# A nanobody against a DUF459 domain, one mutant at a time

The surface this nanobody covers is a mix of helix side chains and charged loops, with a little strand and a stretch near the target's C-terminus. The target is a DUF459 domain-containing protein from an unclassified alphaproteobacterium. Every structure and binding effect here is a computer prediction, and nothing has been measured.

Target sequence: MLVRFAVFLWWVAVLPGSSLAQEVANRTTIVVFGDSQAAGLARGLQRILIEDQRYRVLNRTHAGAALVHAESEWLKPIQNFVANEKADFAVAMFGANDRLELKDPPGTNLRFRTDEWREAYAARIDQLLKPMIDAGLKVIWCGNPIARSGTYSADMSYINDIYAAEAAKFGAQFVPLWTAVADQEGHYAAFGKDRDGITQRMRADDGIHFTAPGYELIAEKVLELVPASPTNMP

Starting nanobody: QVQLVESGGGLVQPGGSLRLSCVDSRSLISIYITNWYRQAPGKERELVAALKRKNKTEYADSVKGRFTISRDNAKNTVYLQMRDLKPEDTAVYYCNLKLRPGSPDGPWGQGTQVTVSS

Computed backbone of the complex, before any changes:
Amino acid sequence: MLVRFAVFLWWVAVLPGSSLAQEVANRTTIVVFGDSQAAGLARGLQRILIEDQRYRVLNRTHAGAALVHAESEWLKPIQNFVANEKADFAVAMFGANDRLELKDPPGTNLRFRTDEWREAYAARIDQLLKPMIDAGLKVIWCGNPIARSGTYSADMSYINDIYAAEAAKFGAQFVPLWTAVADQEGHYAAFGKDRDGITQRMRADDGIHFTAPGYELIAEKVLELVPASPTNMP
Amino acid sequence: QVQLVESGGGLVQPGGSLRLSCVDSRSLISIYITNWYRQAPGKERELVAALKRKNKTEYADSVKGRFTISRDNAKNTVYLQMRDLKPEDTAVYYCNLKLRPGSPDGPWGQGTQVTVSS
Repeated sequence: MLVRFAVFLWWVAVLPGSSLAQEVANRTTIVVFGDSQAAGLARGLQRILIEDQRYRVLNRTHAGAALVHAESEWLKPIQNFVANEKADFAVAMFGANDRLELKDPPGTNLRFRTDEWREAYAARIDQLLKPMIDAGLKVIWCGNPIARSGTYSADMSYINDIYAAEAAKFGAQFVPLWTAVADQEGHYAAFGKDRDGITQRMRADDGIHFTAPGYELIAEKVLELVPASPTNMP
Repeated sequence: QVQLVESGGGLVQPGGSLRLSCVDSRSLISIYITNWYRQAPGKERELVAALKRKNKTEYADSVKGRFTISRDNAKNTVYLQMRDLKPEDTAVYYCNLKLRPGSPDGPWGQGTQVTVSS
């Protein structure tokens, strides 16, 4: 009796879920890399797609991540992902923490917004893009949105230009977010219409981050570039 | 790059039923508000049904209780189930996608003809 029960339990554990496991394996996978802004975006994508089982969203973000930091903080997570996991789309959002010096390979501190800084920063973007492209990921690189501070916003616009140029070199798609979250006049606004047309707070008190409804607007822009699953097309 | 295809129209007797389909080959239909419109000859295009977020539905008074809108995410398809059809339902039916209430309508497809007659 005990042996038959144990054998039956093992058979049940092996048999159930094969159809479910195949459905999960067939899901279009979107992986998100980046900082705390990218984390908000990842949660926004998860909320929007919660009822669409054709898709799953993997959050591989780290608060405070910055391309100006040591290589092990920004490159190794992507290298580890492509070596060990599978996805169809990669969404990258960095830059919010990058208004800093960076140290080039020889160890020289390069001042933010110098030509040398820009060249070194572009090289880091390329190092991040290459393993994702080589792994066959379709890369969507998000620009930084407008912020409350005019000076911060100008720095984000400067960085966004570098992102657009490097994305183009690798066949990645750069997604400008400025107009998705600015008001009708192109200015920063803490309040605006959510996805349902309801006016509410869209930005966090820091004038940089978003509320959950605000990240859903950003997530919509990303999803406009994600096609319907080929396995579900007529 | 929205490419909408409507289908399922045809000739039907009064009291009959049809199910219209709206499929988009590129856009992820689950993130949009889907509207069904109809246009009879010589009339303006009118909203018939809407599928909003959180499965909220809205219908024109003339079709309430007879028409049902639904979505199948696995097929990337929105349906309009029409029951108890009447001659005044005769029109070309169109679907259209919006990201948000008040957004401009996307490009229109060819539509699908529904004809209700004896």

Numbering is sequential along each chain, with no antibody scheme. Each mutant is built on and compared with the parent, meaning the best design so far. Replacements are always in the binder.

## CDR1 and the surface around target D52

With S30->L, R53->M and L99->V together, the binder is predicted to underperform the parent by a wide margin. In the parent, binder S30 hydrogen-bonds to target D52, binder R53 forms a salt bridge with target E220, and binder L99 rests against target E224. Leucine and methionine cannot supply those polar bonds, and valine has less reach. The mutant has no reliable placement on the target, and the blame could lie with any of the three.

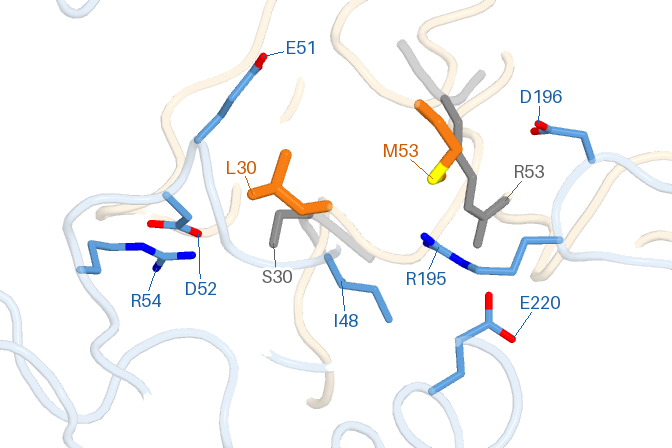
R53->M and S30->L near target D52, R195 and E220, with old side chains gray, new ones orange and target residues blue. Here and below, any dashes link polar atoms that lie close in one sampled model; the text goes by what most predictions agree on, which may be fewer bonds.

When you put S30->R, I31->F and N55->E into the binder, predicted affinity falls sharply. Binder I31 normally sits against target I48 and L223, while its backbone hydrogen-bonds to target R195. Phenylalanine may be too broad there, arginine is far longer than the serine it replaces, and the new glutamate in CDR2 could repel nearby target E51. With no dependable model of the complex, these remain guesses.

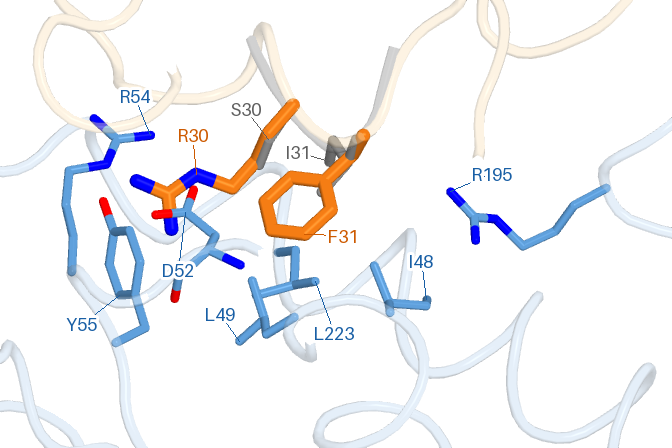
I31->F and S30->R laid onto the parent's pose, near target I48, D52 and L223.

When R26->L, S30->E and R53->H are introduced into the parent, modelled binding is greatly weakened. Again the binding mode is uncertain. Binder R26 hydrogen-bonds to target A228 through the backbone, which leucine could in principle still do. S30->E is more suspect on chemical grounds, since it puts an acid beside target D52, but its effect is not isolated.

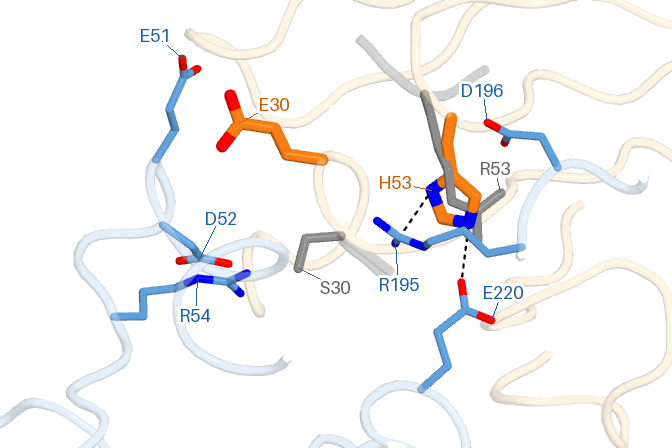
R53->H and S30->E near target D52, R195 and E220.

The I31->W variant looks like a much worse binder than the parent in the prediction. This single replacement is enough to leave the nanobody without a convincing fit. Tryptophan is hydrophobic too, so the likely problem is shape: its large rigid ring may not fit where isoleucine meets target I48 and L223.

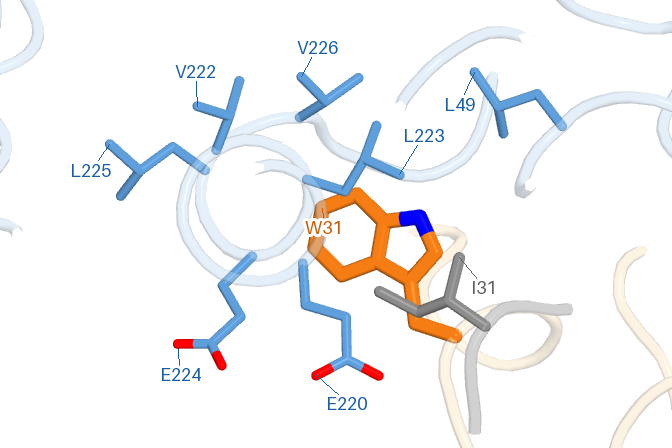
I31->W laid onto the parent's pose, near target L49, L223 and E224.

## CDR3 and the helix carrying target E220

With R100->N, the binder is expected to fall far short of the parent. Binder R100 lies against target R195 and forms a salt bridge with target E220. Asparagine is short and neutral, and the mutant cannot be placed reliably, which suggests that the charge or reach of arginine matters.

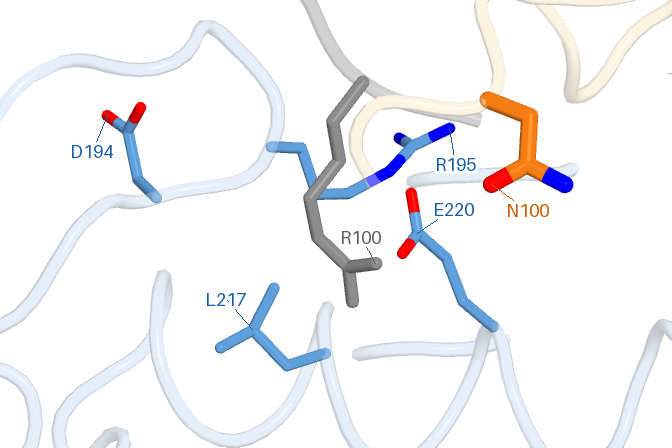
R100->N laid onto the parent's pose, near target R195, L217 and E220.

Put L99->I into the binder, and predicted affinity rises. Leucine at this CDR3 position contacts target E224, whereas isoleucine contacts both E224 and E220, one helical turn apart. Branching closer to the backbone may suit the carbon stems of these glutamates better. This mutant becomes the parent.

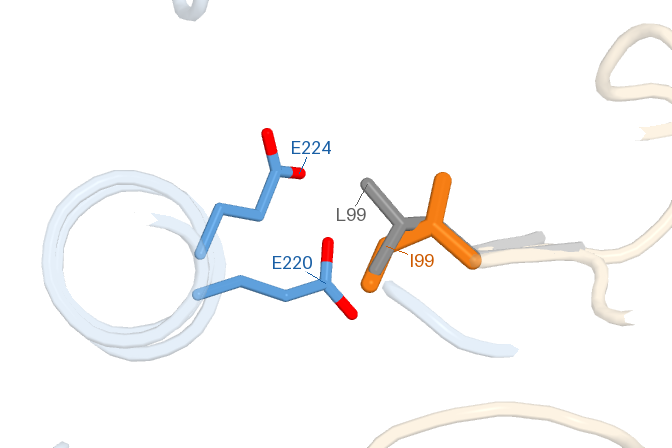
L99->I beside target E220 and E224.

## The CDR loops and the patch around target Y55 and L223

When S27->W is introduced, computed binding is weakened. Binder S27 only grazes target A228. Tryptophan rests against target E224, and neighbouring binder L28 gains contacts with target L223 and A228. The contacts don't explain the decline, but they show that touching more of the target need not help. The parent keeps S27.

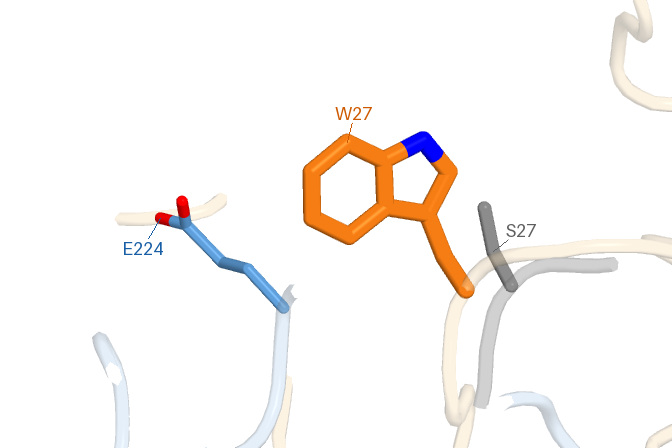
S27->W beside target E224.

The variant with I31->L, I33->V and P101->R looks far worse than the parent in the model, with no trustworthy binding mode. Leucine changes the branching of the side chain facing target I48 and L223, while binder I33 has no consistent target contact to lose. In CDR3, arginine could pair with target D196, but it gives up the rigid proline ring that rests there. These effects cannot be separated.

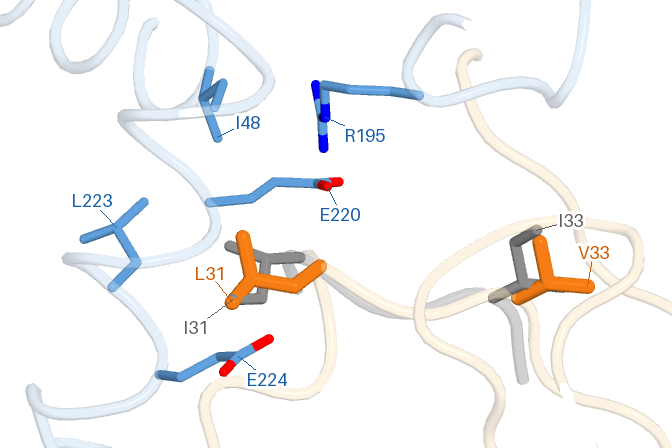
I31->L and I33->V near target I48, R195 and L223.

With R100->Y, the binder is predicted to do much worse than the parent. In this parent, binder R100 lies along target E220 and forms a salt bridge with it. Tyrosine offers bulk and a hydroxyl, yet like asparagine it yields no reliable complex. Both are neutral, which points toward the positive charge as the important feature.

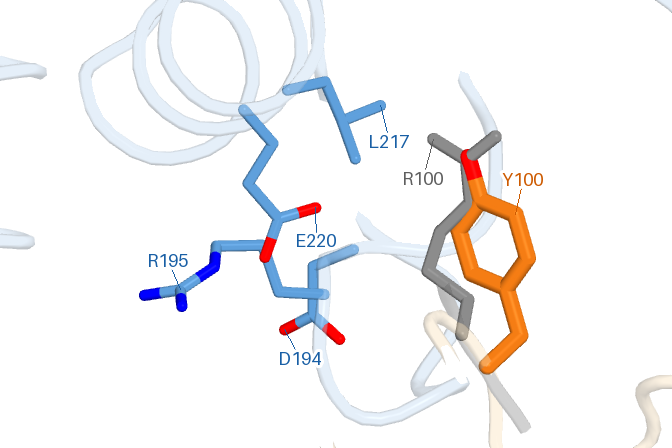
R100->Y near target R195, L217 and E220.

When you put L28->E into the binder, expected affinity drops steeply, and the nanobody's placement becomes uncertain. Binder L28 in CDR1 leans against target Y55. A carboxylate is costly to strip of water, so it is probably a poor substitute for that hydrophobic contact.

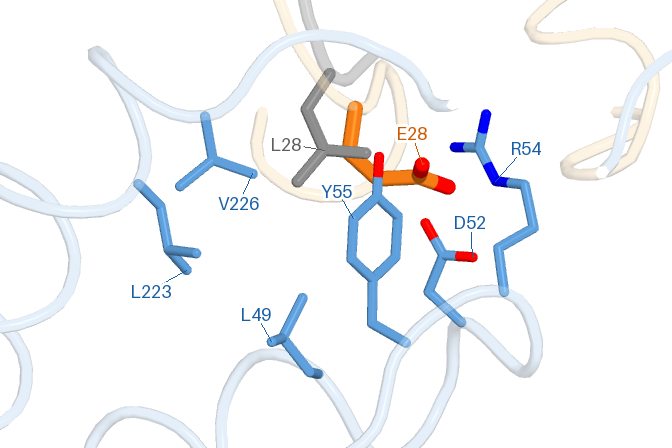
L28->E laid onto the parent's pose, near target D52, Y55 and L223.

Introducing S27->R, L28->G and S30->E greatly weakens predicted binding. Glycine removes the side chain that meets target Y55 and loosens the loop, while glutamate again confronts target D52. Binder S27 has little contact to lose. No clear binding mode emerges to show which replacement matters most.

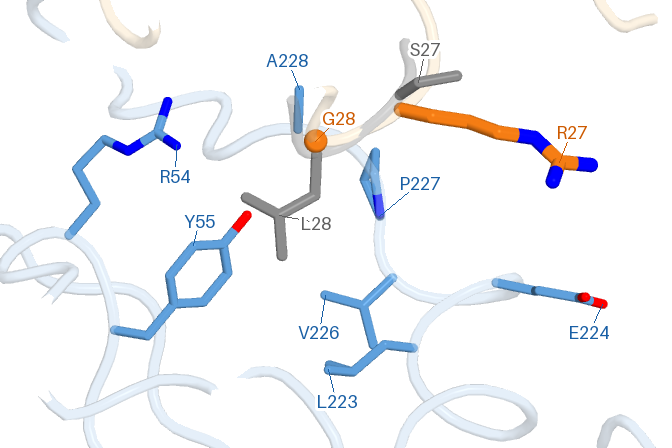
L28->G and S27->R near target Y55, L223 and A228.

The variant with L28->M, I31->V and Y32->T looks like a much worse binder in the computation and has no dependable fit. The first two replacements are conservative, but they reshape the binder's contacts with target Y55, I48 and L223 all at once. Binder Y32 only brushes target E224. Hydrophobicity alone may not be enough here, although threonine could also be disturbing the loop.

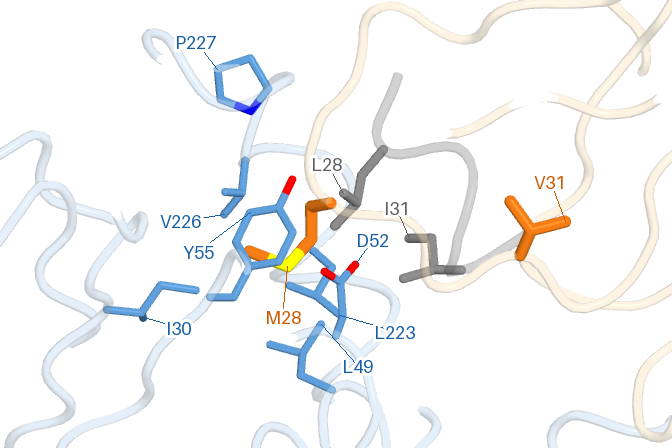
L28->M and I31->V near target L49, Y55 and L223.

With S27->N, L28->F and S30->V, the binder is predicted to trail the parent badly. Phenylalanine might stack on target Y55 but needs more room than leucine, and valine lacks the hydroxyl that bonds to target D52. The complex is too uncertain to single out any of the three.

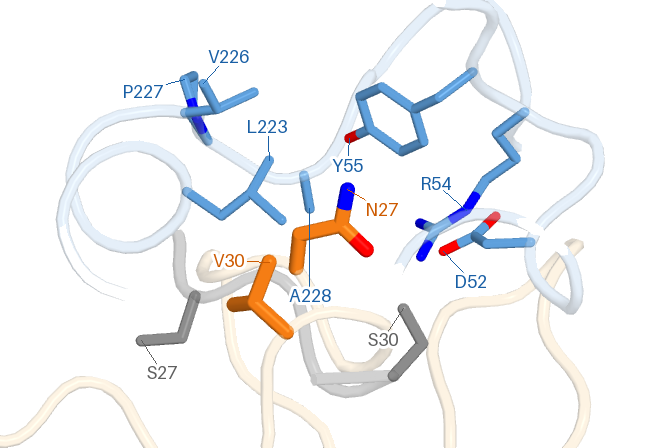
S30->V and S27->N laid onto the parent's pose, near target D52, Y55 and A228.

## CDR2, CDR1 and the loop carrying target R195

Put S27->R, Y32->M and R53->H into the binder, and modelled affinity rises. In the parent, binder R53 now forms its salt bridge with target D196, but it also presses against the like-charged target R195. Histidine gives up the bridge, stays against R195 and hydrogen-bonds to it. Binder R27 only skims target A228, as serine does, and binder M32 makes no consistent contact.

Relief of repulsion by a mostly neutral histidine is a plausible explanation, though no mutant isolates it. R53->H and S27->R each appear earlier in a poorly performing mutant, both times alongside S30->E, so a combination's result is no verdict on each member. All three replacements are carried forward.

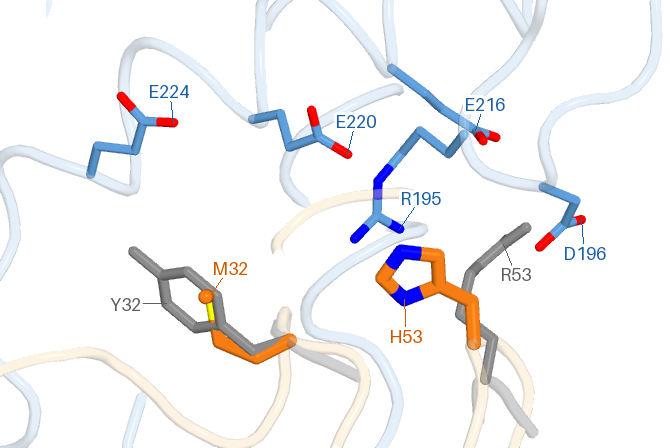
R53->H and Y32->M near target R195, D196 and E224.

When L28->H, I31->Y and P101->A are introduced into this parent, predicted binding is severely weakened. Histidine is more polar than the leucine touching target Y55 and A228, tyrosine puts another ring where isoleucine meets target I48 and L223, and alanine removes the proline ring beside target D196. Any of these could account for the lack of a reliable fit.

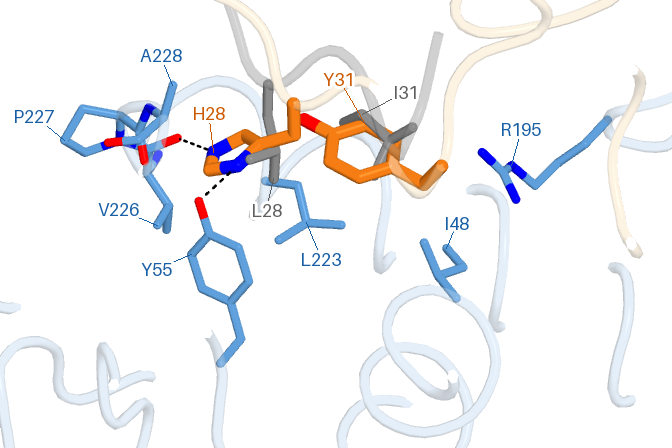
L28->H and I31->Y near target I48, Y55 and L223.

## The whole interface

The best design carries S27->R, Y32->M, R53->H and L99->I. It is predicted to bind far better than the starting nanobody, although its modelled interface is only moderately confident.

Final nanobody: QVQLVESGGGLVQPGGSLRLSCVDSRRLISIMITNWYRQAPGKERELVAALKHKNKTEYADSVKGRFTISRDNAKNTVYLQMRDLKPEDTAVYYCNLKIRPGSPDGPWGQGTQVTVSS

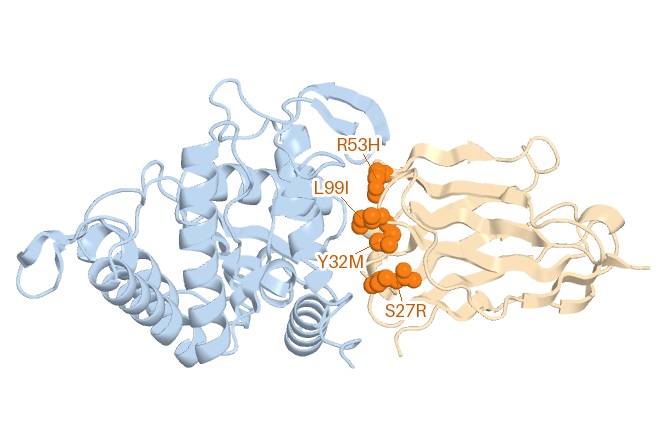
The final complex, with the target pale blue, the binder pale orange and the side chains that differ from the start as orange spheres.

Against this target, the predictions favor compact hydrophobic side chains in CDR1: binder L28 against target Y55 and A228, and binder I31 against target I48 and L223. They also favor a small hydrogen-bond donor at binder position 30, facing target D52, although S30 is only ever replaced in combination.

In CDR3, they favor isoleucine at 99 against target E220 and arginine at 100, which forms a salt bridge with E220 and touches target L217. Binder P101 rests on target D196. In CDR2, the preferred design has a histidine at 53 hydrogen-bonding to target R195, while binder K54 pairs with target D196 and binder N55 bonds to target E51.

The binder's R26 backbone holds target A228, and its framework residues N73 and N76 hydrogen-bond to target R54. Those two asparagines are never varied, so their importance is untested.

The predictions argue most directly against tryptophan at binder position 31 or 27, an acid at 28 and a neutral residue at 100. More tentatively, they discourage an acid facing target D52, a positive charge pressed against target R195, and reshaping binder positions 28, 30 and 31 in combination.